# Substitutions in an antibody Fv against an HTH LytTR-type domain

The target was an HTH LytTR-type domain-containing protein from Cytophagales.

Target sequence (residues named without a prefix): MKQTSISIGGRQNVNPKEVIRLQADINYTRVFLADGKKILVATTLKEIEIRFSAFPKFVRINKSVIINIDCIKYINDEQIIFQNGETLTPSRRRKKAFFAIYHH

Starting Fv (heavy chain H: and light chain L:, each numbered sequentially): VH: QVQLVQSGAEVKKPGSSVKVSCKASGGTFSNDLVSWVRQAPGQGLEWMGWINPSRGRTNYAQKFQGRVIITADESSNTAYMELNSLKSEDTAVYYCAKQRIPGQLFYDDDDHEALEIWGQGTMVTVSS VL: DIVLTQTPLSLPVSLGDQASISCRSSQSLLDDEGDTFLHWYLQKPGQSPKLLIYKVSNRYSGVPDRFSGSGSGTDFTLKISRVEAEDLGVYFCSQTDPVLRHTFGAGTKLELK

Backbone model:
Amino acid sequence: MKQTSISIGGRQNVNPKEVIRLQADINYTRVFLADGKKILVATTLKEIEIRFSAFPKFVRINKSVIINIDCIKYINDEQIIFQNGETLTPSRRRKKAFFAIYHH
Amino acid sequence: QVQLVQSGAEVKKPGSSVKVSCKASGGTFSNDLVSWVRQAPGQGLEWMGWINPSRGRTNYAQKFQGRVIITADESSNTAYMELNSLKSEDTAVYYCAKQRIPGQLFYDDDDHEALEIWGQGTMVTVSS
Amino acid sequence: DIVLTQTPLSLPVSLGDQASISCRSSQSLLDDEGDTFLHWYLQKPGQSPKLLIYKVSNRYSGVPDRFSGSGSGTDFTLKISRVEAEDLGVYFCSQTDPVLRHTFGAGTKLELK
Repeated sequence: MKQTSISIGGRQNVNPKEVIRLQADINYTRVFLADGKKILVATTLKEIEIRFSAFPKFVRINKSVIINIDCIKYINDEQIIFQNGETLTPSRRRKKAFFAIYHH
Repeated sequence: QVQLVQSGAEVKKPGSSVKVSCKASGGTFSNDLVSWVRQAPGQGLEWMGWINPSRGRTNYAQKFQGRVIITADESSNTAYMELNSLKSEDTAVYYCAKQRIPGQLFYDDDDHEALEIWGQGTMVTVSS
Repeated sequence: DIVLTQTPLSLPVSLGDQASISCRSSQSLLDDEGDTFLHWYLQKPGQSPKLLIYKVSNRYSGVPDRFSGSGSGTDFTLKISRVEAEDLGVYFCSQTDPVLRHTFGAGTKLELK
């Protein structure tokens, strides 16, 4: 099986299929992996978004968060729950936008 | 430089329907919503609805719910607005416009959600 | 439902004048992330509307710096420091709500005295 690797800065690469979300943290980005590992890089979320643009399963839900929609287990009124059990609580505005644009 | 090119002017009778097309040229809709806005002669702007062309999701203004159908054909880069049960007060110029989906940034531009690029407009006249 | 009220509805000017257009919202446009999605459009005679200012104060690409936007909460202002002939037309304020719907003010016609 061929695997694609994407640079996230700091000479670090990730397999996009193993990334559940990307989180802006001031001047850094946290990369959340499906196995529970987290990587902190000095590359901005805007720059990482450009690198991930070939992977349409990554969706920015607000100015600080990009998620992998293939890693969503379900969504309730309060949270996005990922297959690995991690959760994300978007702002009220972004939750409404996400539901309007992407929810069936 | 994306441009939105709309279909030509139409004259319709009351009770009929109209379908206006909006084609993207020099780019695609793939990361945007397409909104439809109308303007009656001498009047202001009235938002009608949007479509997410990549997913087929729509959102309509309450005033037009049940009368408007917005569709898209991603393979032809074309969106459509159909308005049914036409009345004389539906006489207006109908615009399509692109708006960014929140957080879909490909450049260093700010995320604004505004109607960024507009079509040239399509005059629809409803008269007996 | 958010209502945007523009004043004045007609603004006669001479070329070179300063111009100021008000937009008032029926409720605060400040969202829970601290952003305000209030925009200004210019529709020149015989043309489609064009984006001028987004998110209160940001000039869209190619918009001259004589245009400035300001305000917060419910009260917003568009200013033109020196009106030129190409600035004549109808100015609309608009807001984008959380489900990406739009509402417009009634417009302000900037016209020669």

All structures and binding outcomes below are predictions drawn from modelled interfaces, and none was measured.

1. The first step was H:Glu113Phe in CDR-H3, where the glutamate formed salt bridges with the target's Arg93 and Arg94. Computed binding went down, and the starting design remained the incumbent. The variant could not be placed reliably on the target. Phenylalanine has no charge to offer two arginines, so the loss of the ion pairs was the likely cause.

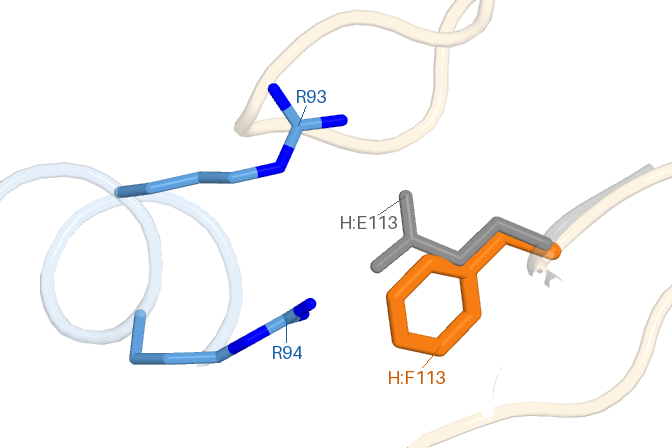
H:Glu113Phe near Arg93 and Arg94, with the variant overlaid on the earlier pose, the old side chain gray, the new one orange and target residues blue. Throughout, dashed lines are the polar contacts of just the one model drawn; a bond that most other predictions lack is treated as absent in the text.

2. L:Val99Trp enlarged a CDR-L3 residue that lay against Lys96 and Ala100 in a target helix. Computed binding held level, and the incumbent stayed. Tryptophan touched the same two residues, while the neighbouring L:Leu100 picked up Ala97. The indole apparently fitted but found no new partner.

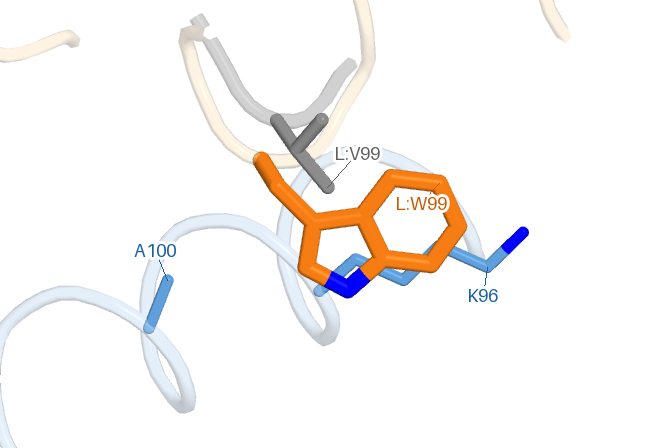
L:Val99Trp beside Lys96 and Ala100.

3. L:Val99Phe put a smaller aromatic ring in place of the same valine, next to Lys96 and Ala100. Again computed binding barely moved, and valine was retained. Phenylalanine touched only Lys96, although L:Leu100 reached Ala97 and H:Gly103 paired its backbone with that of Arg60. In this background, extra bulk at the position seemed to matter little.

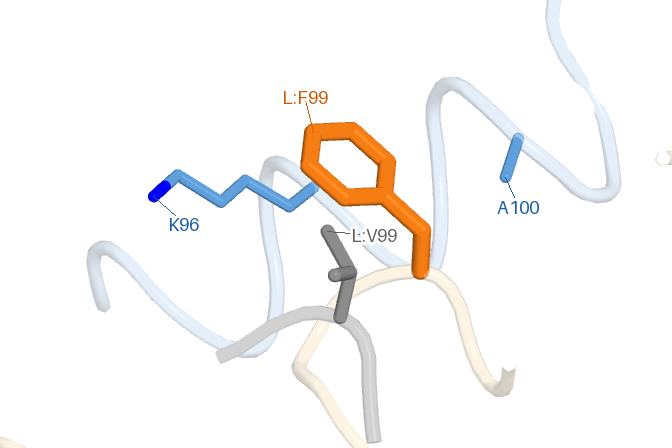
L:Val99Phe with Lys96 and Ala100.

4. In CDR-L1, L:Asp32Thr replaced an aspartate that rested on Arg92 and hydrogen-bonded to its backbone. The substitution sent computed binding down and was discarded. Threonine only grazed Arg92, and the Fv shifted on the target. L:Asp31 lost its packing on Arg93, L:Glu33 its salt bridge to Arg94, and H:Arg57 its hydrogen bond to the Phe99 backbone, while new contacts formed with Ala97 and Ile101. The carboxylate had probably helped hold this acidic loop against the arginines.

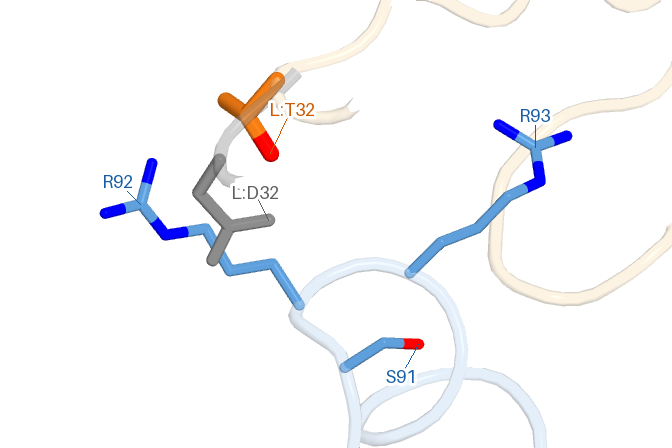
L:Asp32Thr alongside Ser91, Arg92 and Arg93.

5. L:Asp31Asn altered the adjacent aspartate, which packed against Arg93 and formed a salt bridge with it. Computed binding went down, leaving the incumbent in place. No dependable pose emerged. Because asparagine nearly matches aspartate in size and shape, the result pointed to the negative charge as the useful feature.

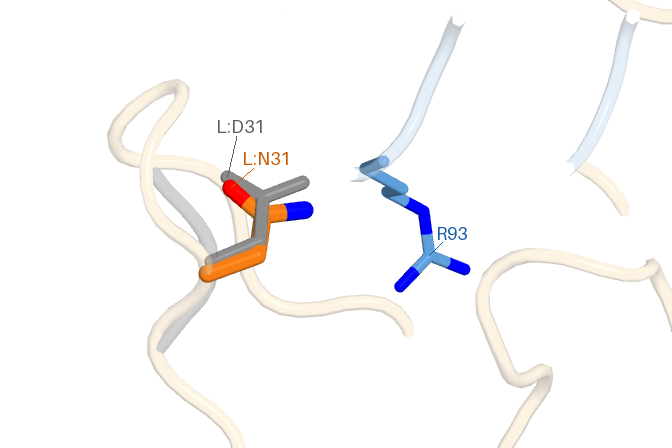
L:Asp31Asn near Arg93, with the variant superposed on the earlier pose.

6. L:Asp97Ile changed a CDR-L3 residue whose backbone hydrogen-bonded to Arg93. Computed binding went down sharply, and the substitution was dropped. The variant's placement was uncertain. A backbone contact alone does not explain such sensitivity to the side chain; the β-branched isoleucine may have disturbed the loop, or the aspartate's charge may have mattered near the basic helix.

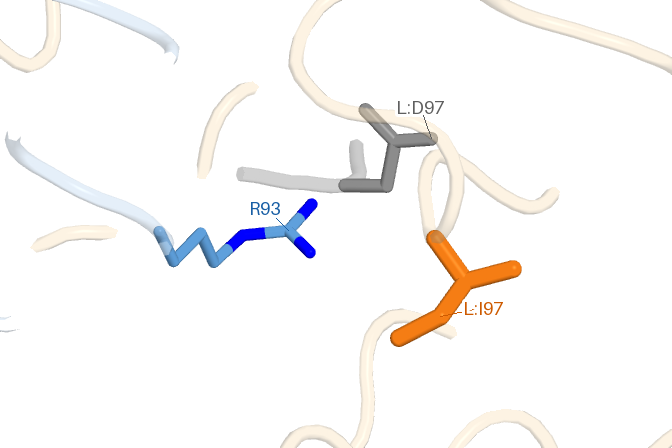
L:Asp97Ile and Arg93.

7. Next came L:Pro98Tyr, also in CDR-L3. The proline lay against Arg93 and Lys96 and shared a main-chain hydrogen bond with Ala97. Computed binding went up, and the variant became the incumbent. Tyrosine preserved all of these contacts and extended to Arg92, while H:Asn52 came to rest on Ile101. An aromatic ring can lie along the long side chains of arginine and lysine, and this broader coverage plausibly accounted for the gain.

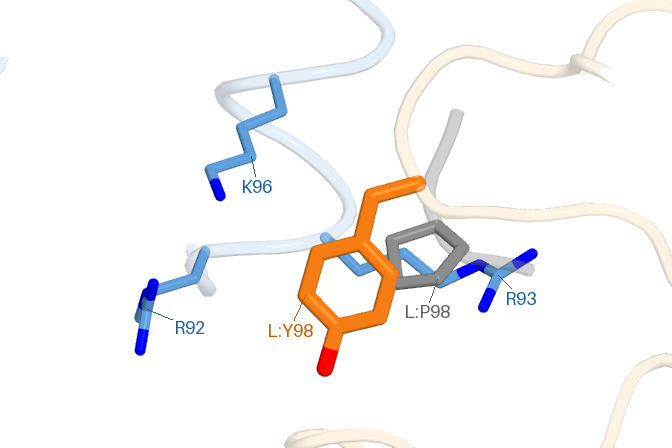
L:Pro98Tyr among Arg92, Arg93 and Lys96.

8. L:Val99Trp was tried again, now next to L:Tyr98, with the valine still touching Lys96 and Ala100. This time computed binding went down, so valine stayed. Tryptophan contacted only Lys96. H:Leu105 gained Phe58 and Ile66, but H:Trp50, H:Asn52 and H:Arg57 each lost a contact with Ile101. Set beside step 2, this suggested that the effect of the indole depended on the rest of the binder.

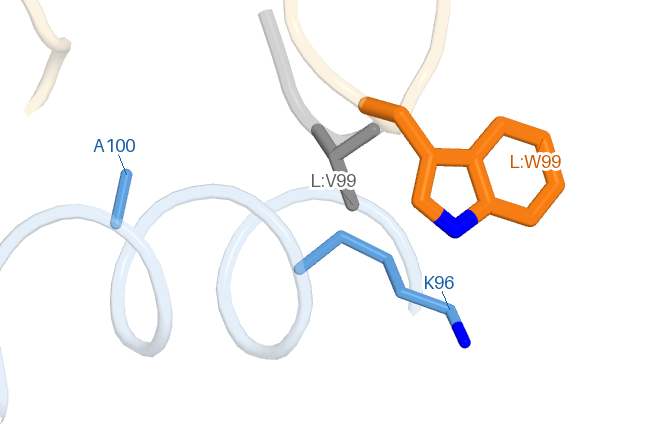
L:Val99Trp in the L:Tyr98 background, with Lys96 and Ala100.

9. This step combined H:Tyr107Leu with L:Asp31Asn. The CDR-H3 tyrosine had no consistent contact with the target, whereas the aspartate packed and formed an ion pair with Arg93. Computed binding went down steeply, and neither substitution was kept. The model could not settle on a pose. Removing the charge had already been costly in step 5 and probably contributed again, but the leucine's share could not be separated.

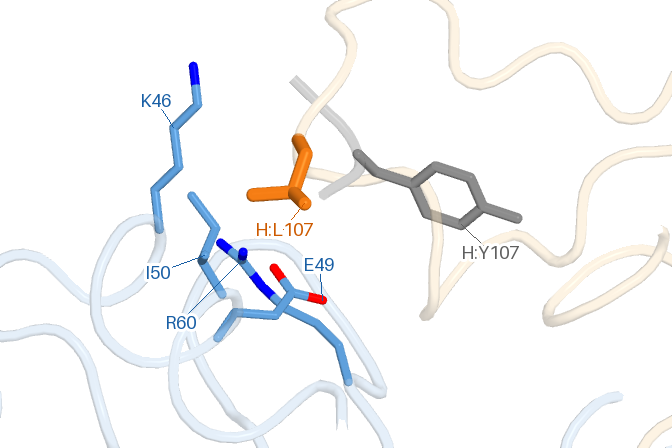
H:Tyr107Leu with Lys46, Glu49, Ile50 and Arg60.

10. H:Asn52His and H:Gly103Asn were introduced together. The CDR-H2 asparagine touched Ile101 and hydrogen-bonded to its backbone; the CDR-H3 glycine only brushed Arg60. The pair drove computed binding far down and was rejected. With no trustworthy pose, the cause remained open. Histidine might have spoiled the hydrogen bond, or a side chain at H:103 might have hindered the loop's approach to the target strand.

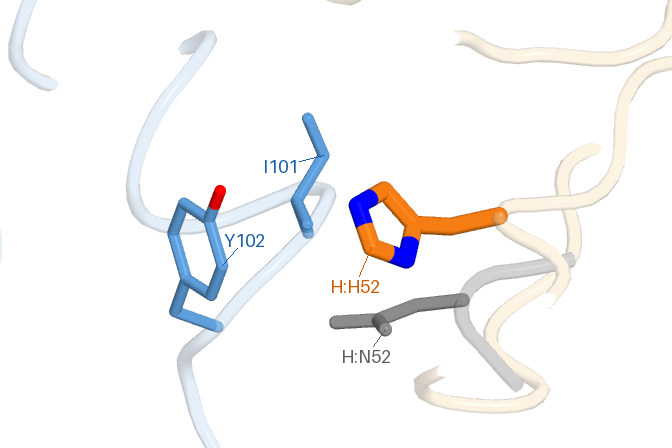
H:Asn52His next to Ile101 and Tyr102.

11. H:Phe106Gly removed a CDR-H3 ring that made only glancing contact with Glu49. Computed binding went up, giving a new incumbent. The glycine backbone hydrogen-bonded to Glu49, the neighbouring H:Leu105 gained packing on Phe52 and Phe58, and H:Arg55 formed a salt bridge with Asp70. The gain came even though H:Glu113 and L:Glu33 both lost their salt bridges to Arg94. Shedding a little-used ring probably let the loop move closer and seat its leucine.

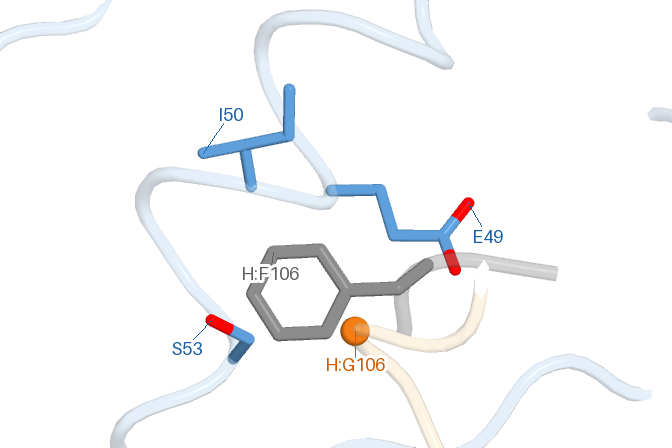
H:Phe106Gly with Glu49, Ile50 and Ser53.

12. H:Leu105Asp was paired with L:Tyr98Gly. The leucine nestled among Glu49, Phe52, Ser53, Phe58, Val59, Arg60 and Ile66, and the tyrosine covered Arg92, Arg93 and Lys96 while bonding to the Ala97 backbone. Computed binding went down by a wide margin, and the incumbent stood. Aspartate made no lasting contact, and glycine kept only the backbone bond. The H:Gly103 bond to Arg60 and the H:Arg55 bridge to Asp70 also disappeared, although H:Glu113 regained Arg94. A carboxylate is poorly suited to a largely hydrophobic patch, and glycine has no side chain to pack, so either change could have been responsible.

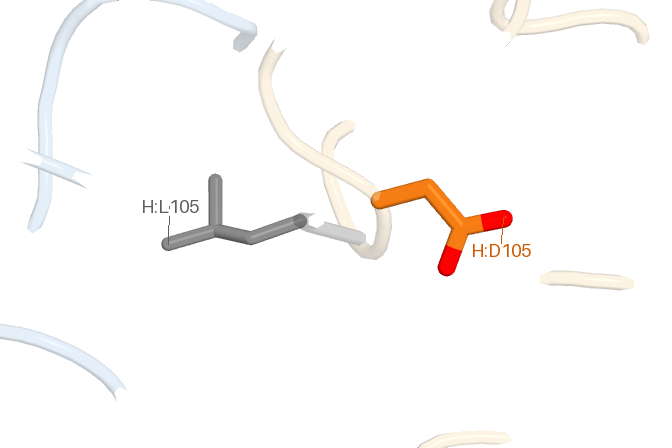
H:Leu105Asp, with the old binder overlaid on the new pose and no target residue near enough to be drawn.

13. H:Gln99Glu was made together with L:Val99Trp. The CDR-H3 glutamine had no persistent target contact, and the valine touched Lys96 and Ala100. Computed binding went up, and both substitutions passed into the incumbent. The glutamate likewise stayed out of steady contact, and tryptophan touched only Lys96. Elsewhere, H:Glu113 and L:Glu33 recovered their salt bridges to Arg94, and L:Glu33 also packed against it, while H:Asn52 lost its packing on Ile101. Extra negative charge may have suited the basic surface. However, the glutamate was never tested alone, and the tryptophan had been tested only in other backgrounds, so neither could be credited.

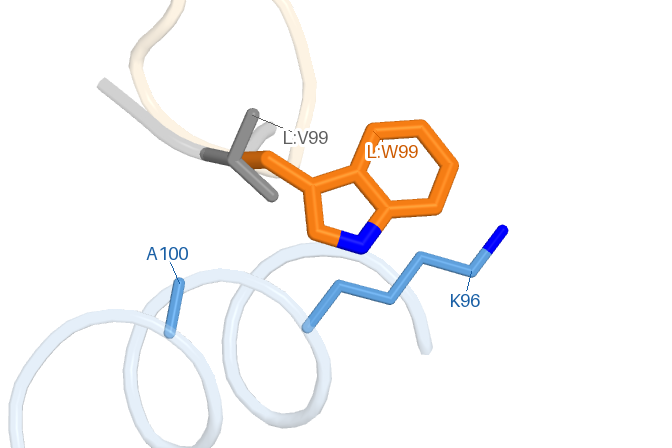
L:Val99Trp in the double variant, with Lys96 and Ala100.

14. L:Leu100Tyr replaced a CDR-L3 leucine that sat against Ala97 and Ile101. Computed binding went down heavily, and leucine was retained. Tyrosine kept both contacts and added a hydrogen bond to Arg94, while L:Glu33 lost its packing on that arginine. These small changes did not explain so large a drop. The rigid, hydroxyl-bearing ring may have fitted this nonpolar site less well.

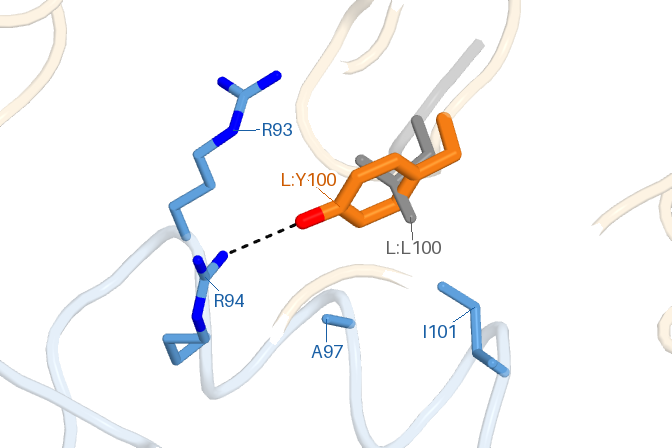
L:Leu100Tyr with Arg93, Arg94, Ala97 and Ile101.

15. H:Gly106Pro changed the glycine whose backbone hydrogen-bonded to Glu49. With proline, computed binding went down, and the incumbent was unchanged. The hydrogen bond vanished, proline barely met Ser53, and H:Leu105 lost Val59. New contacts from H:Pro102 to Ile101, H:Tyr107 to Arg60 and L:Asp32 to Ser91 did not compensate. Proline lacks an amide hydrogen and restricts the backbone, which fitted the idea that this position benefited from an unhindered main chain.

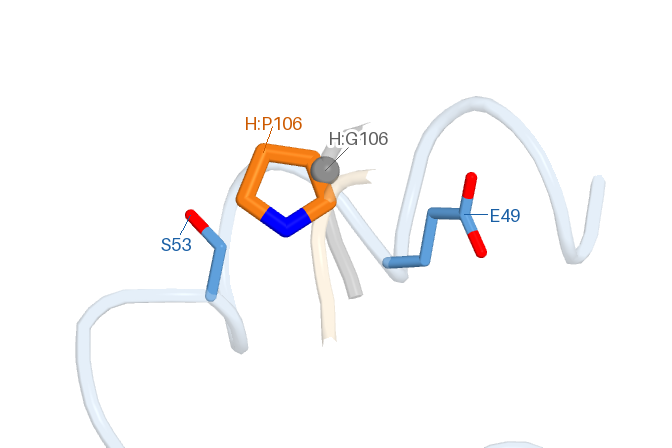
H:Gly106Pro near Glu49 and Ser53.

16. H:Ile101Val was combined with L:Tyr98Asn. The CDR-H3 isoleucine touched the target's own Ile101, and the tyrosine lay across Arg92, Arg93 and Lys96, with its backbone bonded to Ala97. Computed binding went down, and both substitutions were set aside. Valine still touched Ile101. Asparagine hydrogen-bonded to Arg93 and kept the tyrosine's other contacts, except that with Arg92. H:Asn52 and H:Arg57 lost their hydrogen bonds to the Ile101 and His103 backbones, and L:Glu33 no longer packed on Arg94. Reduced coverage by the smaller side chains was a plausible cause, though their effects could not be told apart.

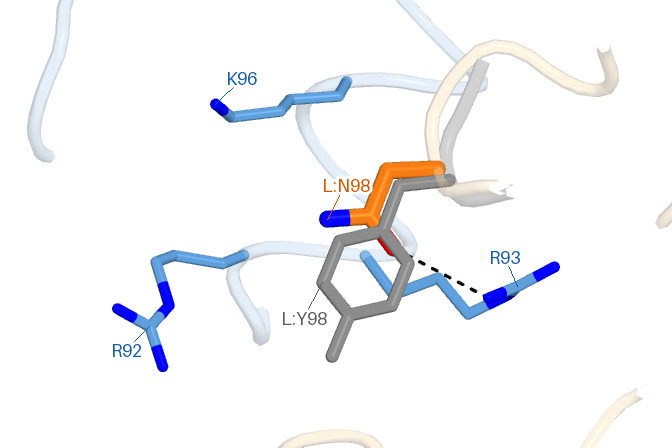
L:Tyr98Asn with Arg92, Arg93 and Lys96.

The best design was the incumbent from step 13, carrying H:Gln99Glu, H:Phe106Gly, L:Pro98Tyr and L:Val99Trp. Its computed binding was far above that of the starting Fv, and its interface was modelled with confidence.

Final sequence: VH: QVQLVQSGAEVKKPGSSVKVSCKASGGTFSNDLVSWVRQAPGQGLEWMGWINPSRGRTNYAQKFQGRVIITADESSNTAYMELNSLKSEDTAVYYCAKERIPGQLGYDDDDHEALEIWGQGTMVTVSS VL: DIVLTQTPLSLPVSLGDQASISCRSSQSLLDDEGDTFLHWYLQKPGQSPKLLIYKVSNRYSGVPDRFSGSGSGTDFTLKISRVEAEDLGVYFCSQTDYWLRHTFGAGTKLELK

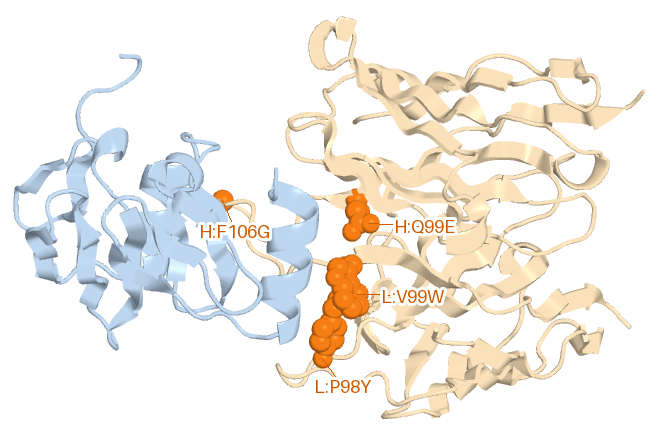
The final complex, with the target pale blue, the binder pale orange and the side chains that differ from the start as orange spheres.

Against this target, the predictions favored acidic residues facing Arg92, Arg93 and Arg94. L:Asp31, L:Asp32 and H:Glu113 each did better than the neutral replacement tried, and L:Glu33 added a further salt bridge. Aspartate was also preferred to isoleucine at L:97. Tyrosine was the favored residue at L:98, where its ring spanned Arg92, Arg93 and Lys96.

Farther along that helix, the models favored nonpolar packing on Ala97, Ala100 and Ile101, supplied by L:Leu100, H:Trp50 and H:Ile101, with H:Asn52 and H:Arg57 bonding to the target backbone. The value of a large ring at L:99 depended on context. At the patch around Phe52, Phe58 and Ile66, the favored arrangement was a hydrophobic H:Leu105 flanked by glycines, with the backbone of H:Gly103 bonded to Arg60 and that of H:Gly106 to Glu49.

The predictions argued against neutralizing the acidic contacts, placing phenylalanine or proline at H:106, or enlarging L:100 to tyrosine. Less certainly, since the evidence came from paired substitutions, they also disfavored a charge at H:105, a small residue at L:98 and larger residues at H:52 or H:103.